User: The target is a carboxymuconolactone decarboxylase family protein from Pseudonocardiaceae bacterium YIM PH 21723.

Target sequence: MTSSRFEWNTVQPEIGAAMVALSGAVKKAAADVGIDELLLHLIDIRASQLNGCAFCLDMHTREARKAGATDNHLLAVTTWQESPRFSAQERAVLALAEAVTTLGEGYVSDEVYAQAKAEFADDQVAVLIWRATVINSWNRIVLGSRTRIPASHLKD

Starting nanobody, numbered sequentially along the chain: QVQLQESGGGLVQAGGSLRLSCAASGSSFTFLTMGWYRQAPGKEREFVAGIDILGITEYADSVKGRFTISRDNAKNTVYLQMNSLKPEDTAVYYCAVKILTMTNDGYYFGDGMDYWGQGTQVTVSS

All structures and outcomes here are computed, and none is confirmed by experiment.

What do the binder mutations Thr30Ser and Asn104Leu do in the first trial?

Expert: The pair is favored by the calculation and becomes the parent sequence, on which further mutations are made. In CDR1, Ser30 keeps threonine's hydrogen bond to the target's Asn9 backbone and its contact with Pro13. In CDR3, Asn104 only grazes target Val20, whereas leucine packs against it. That nonpolar pairing may help, but neither mutation is tested alone.

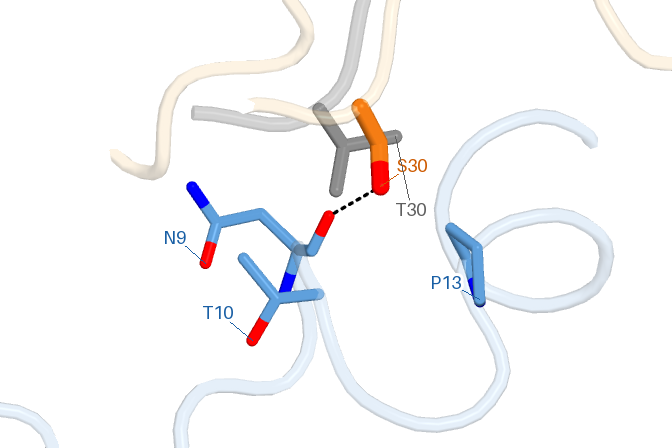
Thr30Ser beside target Asn9, Thr10 and Pro13, with the old side chain gray, the new one orange and target residues blue. Throughout, dashed lines are the polar contacts of just the one model drawn; the text goes by what most predictions agree on, which may be fewer bonds.

User: What about Ser28Ala, Ser30Gly and Asp105Glu?

Expert: They are expected to hurt, so the parent sequence stays. In the parent, Ser28 has no stable partner, Ser30 bonds to target Asn9, and Asp105 forms a salt bridge with target Arg131. The variant cannot be placed reliably, leaving the cause open.

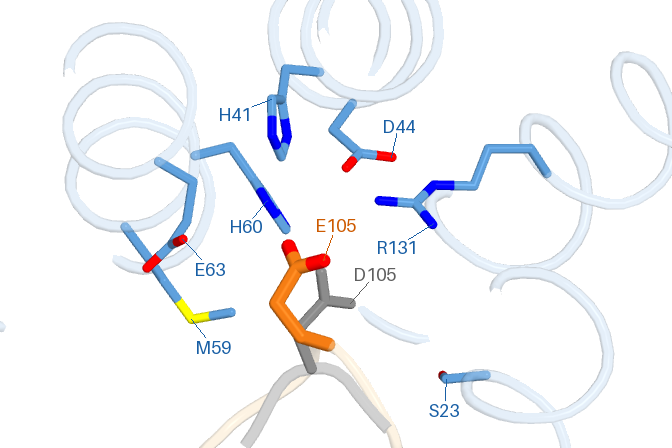
Asp105Glu among target Asp44, Met59 and Arg131.

User: And Thr103Arg, Asp105Glu and Tyr107Ile?

Expert: This set is strongly disfavored by the calculation and is dropped. The parent's Thr103 only brushes the target, while its Tyr107 rests on target Val20 and Ala21. With no trustworthy model of the new complex, contacts cannot assign the blame.

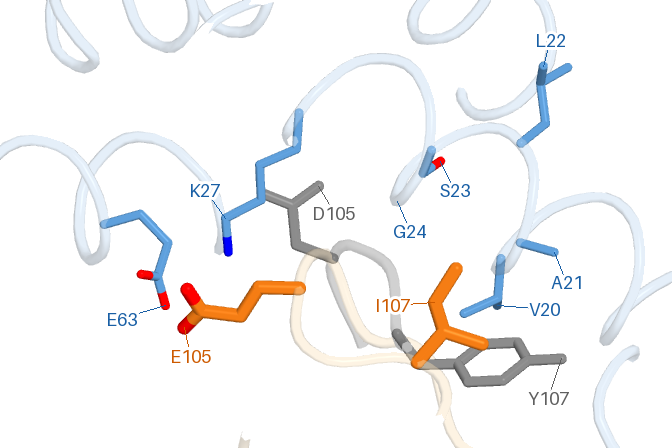
Asp105Glu and Tyr107Ile overlaid on the parent's pose, near target Val20, Ala21 and Lys27.

User: How do Ser28Asp and Leu100Gly fare?

Expert: They are predicted to destabilize the complex greatly and are discarded. Binder Leu100 lies against target Trp8, Asn9, Pro13, Gly16, Ala17 and Val20. Glycine has no side chain to fill that space, a plausible cause, although the variant's placement is uncertain and Ser28Asp may contribute.

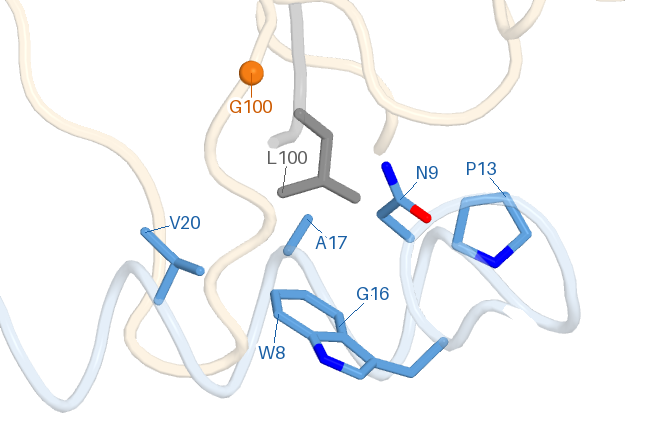
Leu100Gly overlaid on the parent's pose, with target Trp8, Pro13 and Val20.

User: What does Asp105Glu do alone?

Expert: It is expected to help and joins the parent sequence. Asp105 bridges to target Arg131 but sits near the negatively charged Asp44. The longer glutamate pairs with target Lys27 instead, though it also has a like charge nearby, target Glu37.

The binder shifts as well: its Met102 gains target Phe55, Cys56 and Met59 while leaving Glu7 and Asn9. The benefit may come from the new salt bridge, this more hydrophobic seat for methionine, or both.

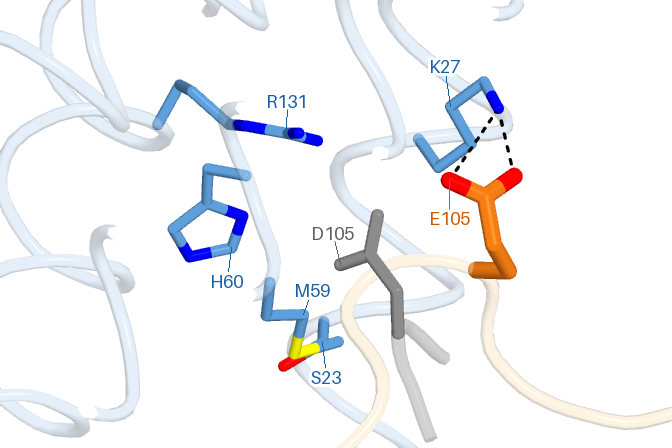
Asp105Glu with target Lys27, Met59 and Arg131.

User: What happens with Ser30Ala and Leu104Tyr?

Expert: The result is far inferior by the score, and neither is kept. Ala30 still touches target Pro13 but lacks the hydroxyl that bonds to Asn9. Leu104, now nestled against target Ser23, His60, Arg131 and Trp138, gives way to a tyrosine that merely skims Lys27. Either loss could matter.

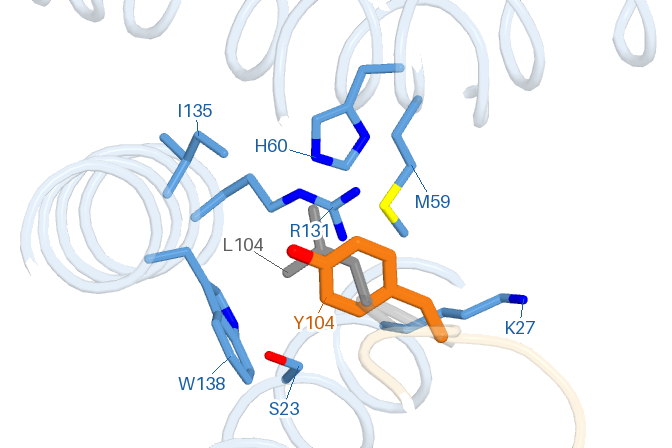
Leu104Tyr with target Ser23, Lys27, His60 and Trp138.

User: And Leu104Phe by itself?

Expert: The calculation disfavors it, so leucine stays. Phenylalanine finds hydrophobic partners in target Trp8, Phe55, Cys56, Met59 and Trp138, but binder Met102 occupies that patch in the parent. The binder moves, and its Ser30, Ile53 and Leu54 lose their respective links to target Asn9, Pro13 and Glu14. The ring's packing seems to come at the expense of CDR1 and CDR2.

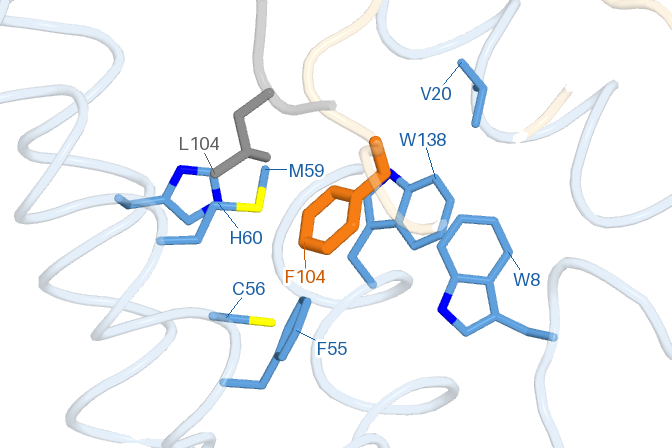
Leu104Phe near target Trp8, Phe55 and Trp138, with the parent overlaid on the new pose.

User: What if Ser30Leu, Met102Phe and Leu104Phe are combined?

Expert: A large destabilization of the complex is predicted, and the parent sequence stands. Phe104 again takes the hydrophobic patch in a shifted pose, while Phe102 meets target Phe55, Thr147 and Pro150. Leu30 cannot make serine's hydrogen bond to target Asn9, and binder Leu100 loses its backbone bond there too. The larger side chains may be pulling the binder off these polar anchors.

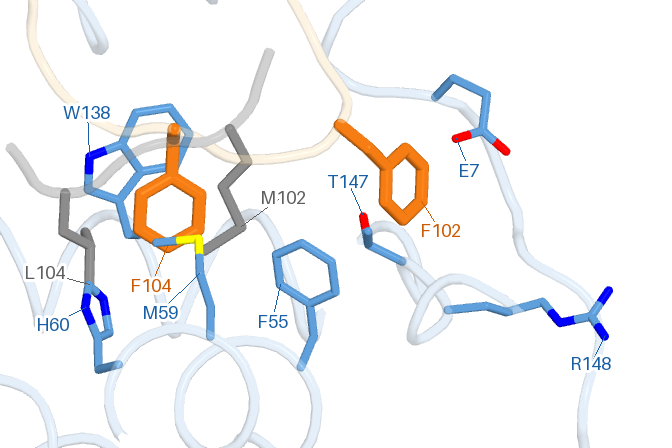
Leu104Phe and Met102Phe near target Phe55, Trp138 and Thr147, with the parent overlaid on the new pose.

User: How about Leu100Phe, Leu104Thr and Gly106Ile?

Expert: These are expected to hurt badly and are set aside. They replace two well-packed leucines and add bulk at a glycine lying just against target Val20 and Gly24. Poor fit or an altered loop shape is conceivable, but no dependable structure emerges to show it.

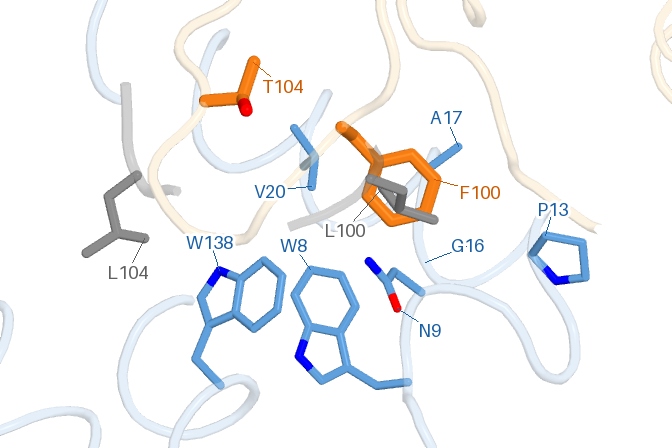
Leu100Phe and Leu104Thr with target Trp8, Pro13, Val20 and Trp138.

User: What comes of Tyr107Ile and Tyr108Pro?

Expert: They leave the design about level by the score, so the parent sequence is unchanged. Ile107 keeps tyrosine's contact with target Val20 and adds Ala21, while binder position 108 has no lasting contact either way. Target Ala17 trades binder Leu100 for Leu54, so the small changes may cancel.

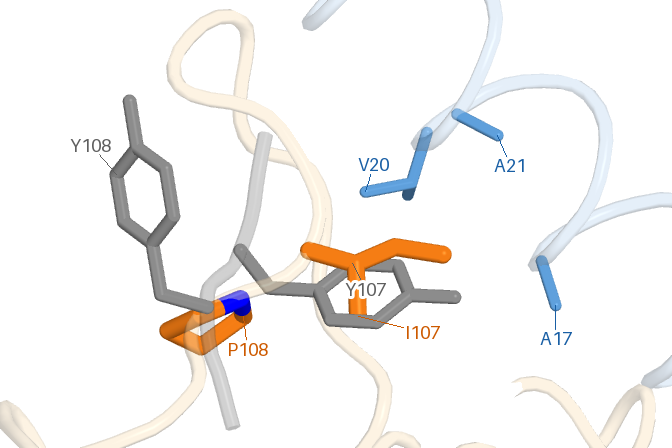
Tyr107Ile and Tyr108Pro with target Ala17, Val20 and Ala21.

User: And Thr103Arg, Leu104Asn and Glu105Asp?

Expert: That variant is inferior by the score and is not carried forward. Arg103 gives up threonine's packing against target Val20. Asn104 makes a backbone hydrogen bond with target Lys27 but loses leucine's packing, and the shorter Asp105 hardly reaches that lysine. The new bond apparently cannot repay the lost packing and salt bridge.

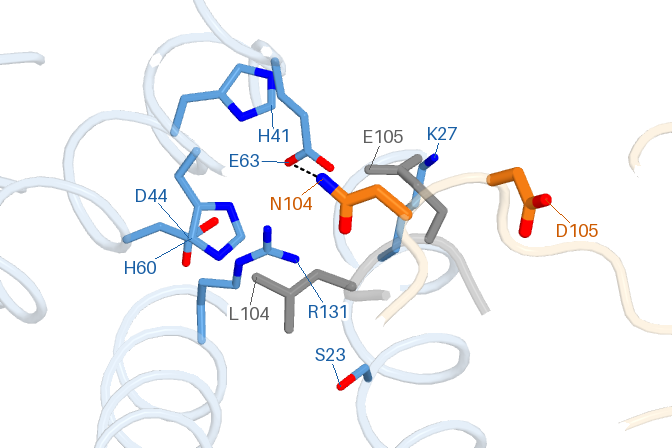
Leu104Asn and Glu105Asp with target Ser23, Lys27, His60 and Arg131.

User: What is the effect of Thr101Leu, Met102Trp and Tyr107Ile?

Expert: The calculation heavily disfavors them, and the parent sequence remains. The binder's Thr101 has only glancing contacts, but its Met102 fits among target Trp8, Phe55, Cys56, Met59 and Trp138. A rigid tryptophan may be too large there, though the variant has no reliable placement to check and the mutation is not isolated.

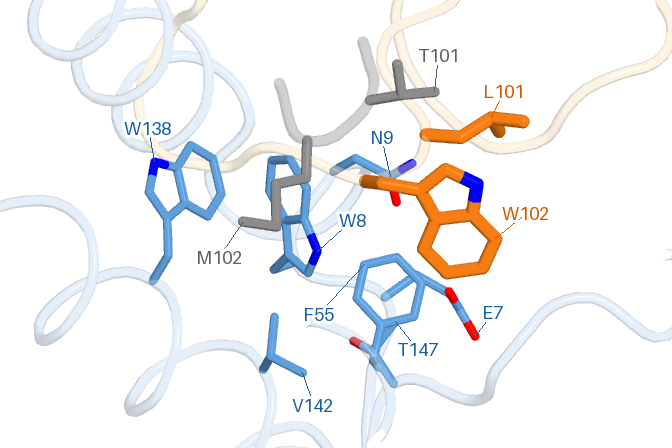
Met102Trp and Thr101Leu overlaid on the parent's pose, near target Trp8, Phe55 and Trp138.

User: What about Ser28Lys with Tyr107Ile and Tyr108Pro?

Expert: This combination is predicted to stabilize the complex and becomes the parent sequence. Ser28 scarcely meets target Thr10, whereas Lys28 makes a backbone hydrogen bond with it. Binder Phe29 gains packing against target Glu7 and Asn9, and binder Ser30 adds a backbone-to-backbone bond with Asn9.

Ile107 and Pro108 behave as they do in the trial without Ser28Lys, where they are neutral. That points to the lysine, at least in this background, perhaps because it settles CDR1 against the target's loop.

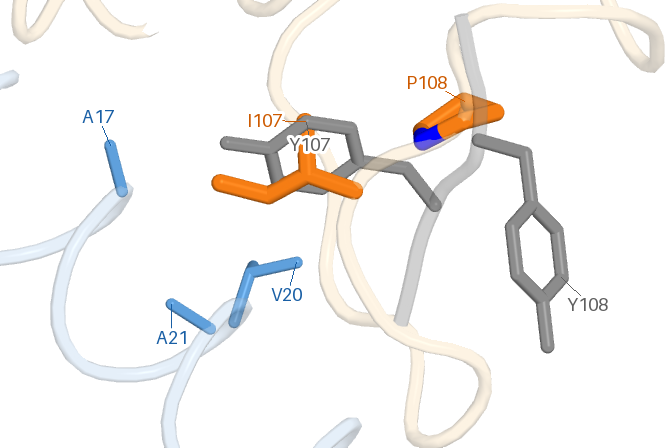
Tyr107Ile and Tyr108Pro beside target Ala17, Val20 and Ala21.

User: How does Thr103Glu do?

Expert: It is far inferior by the score, so threonine stays. Thr103 rests against target Val20, and a longer, charged side chain probably suits that nonpolar spot poorly. The penalty belongs to this mutation, but its mechanism is unclear because the variant cannot be positioned with confidence.

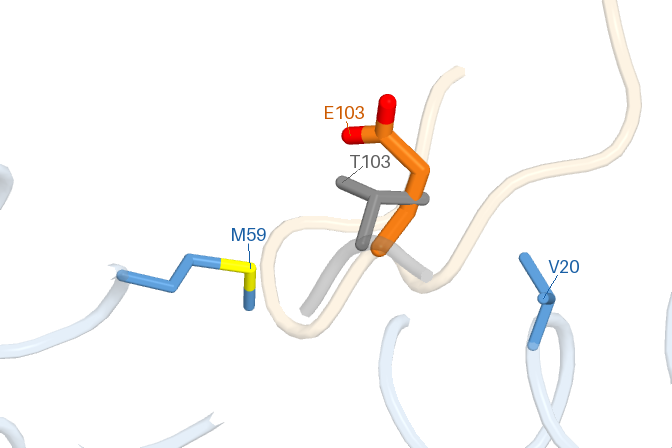
Thr103Glu with target Val20 and Met59.

User: And Thr103Glu together with Met113Tyr?

Expert: The pair is expected to hurt severely and is rejected. Binder Met113 has no consistent target contact, and the variant again lacks a credible pose. Thr103Glu could account for the result by itself.

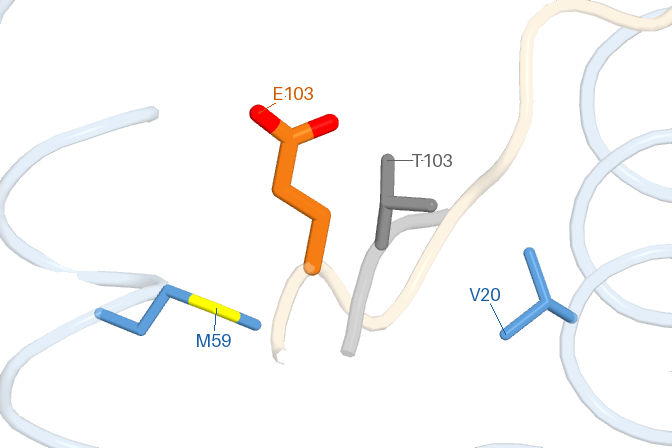
Thr103Glu beside target Val20 and Met59.

User: What about Thr103Glu with Asp111Ser?

Expert: This too is strongly disfavored by the calculation, leaving the parent sequence in place. Binder Asp111 makes no regular contact with the target, and the new arrangement is unresolved. Removing its charge offsets the added glutamate without rescuing the design, which suggests a local problem at position 103 rather than one of net charge.

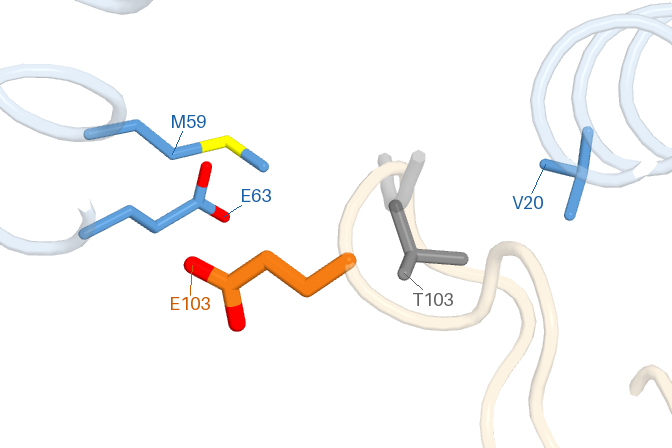
Thr103Glu with target Val20, Met59 and Glu63.

User: Which design is best overall, and what does this target want from a binder?

Expert: The best carries Ser28Lys, Thr30Ser, Asn104Leu, Asp105Glu, Tyr107Ile and Tyr108Pro. It is far superior to the start by the score, and its interface is predicted with moderate confidence.

Final sequence: QVQLQESGGGLVQAGGSLRLSCAASGSKFSFLTMGWYRQAPGKEREFVAGIDILGITEYADSVKGRFTISRDNAKNTVYLQMNSLKPEDTAVYYCAVKILTMTLEGIPFGDGMDYWGQGTQVTVSS

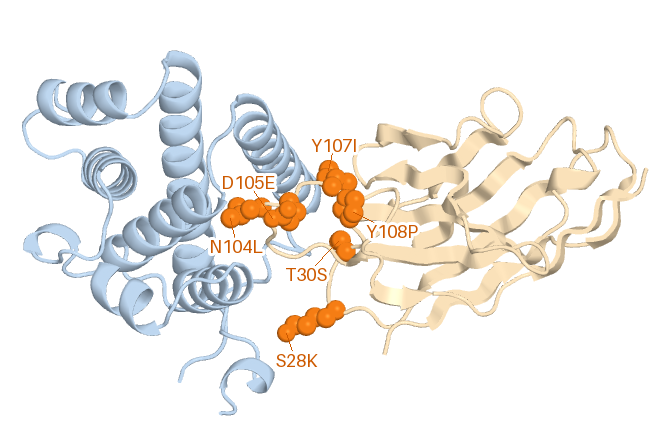
The whole final complex, with the target pale blue, the binder pale orange and side chains that differ from the start as orange spheres.

The predictions favor a CDR3 built on medium-sized, nonaromatic hydrophobic side chains: Leu100 against target Trp8, Asn9 and Pro13; Met102 in the patch around target Phe55, Met59 and Trp138; and Leu104 against target Ser23, His60 and Arg131. Beside these, they favor a small, uncharged Thr103 on target Val20 and glutamate over aspartate at 105, reaching target Lys27. Binder position 107 can cover target Val20 with tyrosine or isoleucine.

In CDR1, they favor Lys28 and a small hydroxyl-bearing residue at 30, with hydrogen bonds to the target's Asn9 and Thr10. From CDR2, the nonpolar Ile53 and Leu54 cover the target helix from Pro13 to Ala18.

They argue most directly against glutamate at binder position 103 and aromatic rings at 104. Variants that replace Leu100, put a ring at 102 or remove the hydroxyl at 30 also fare poorly, though those mutations appear only alongside others.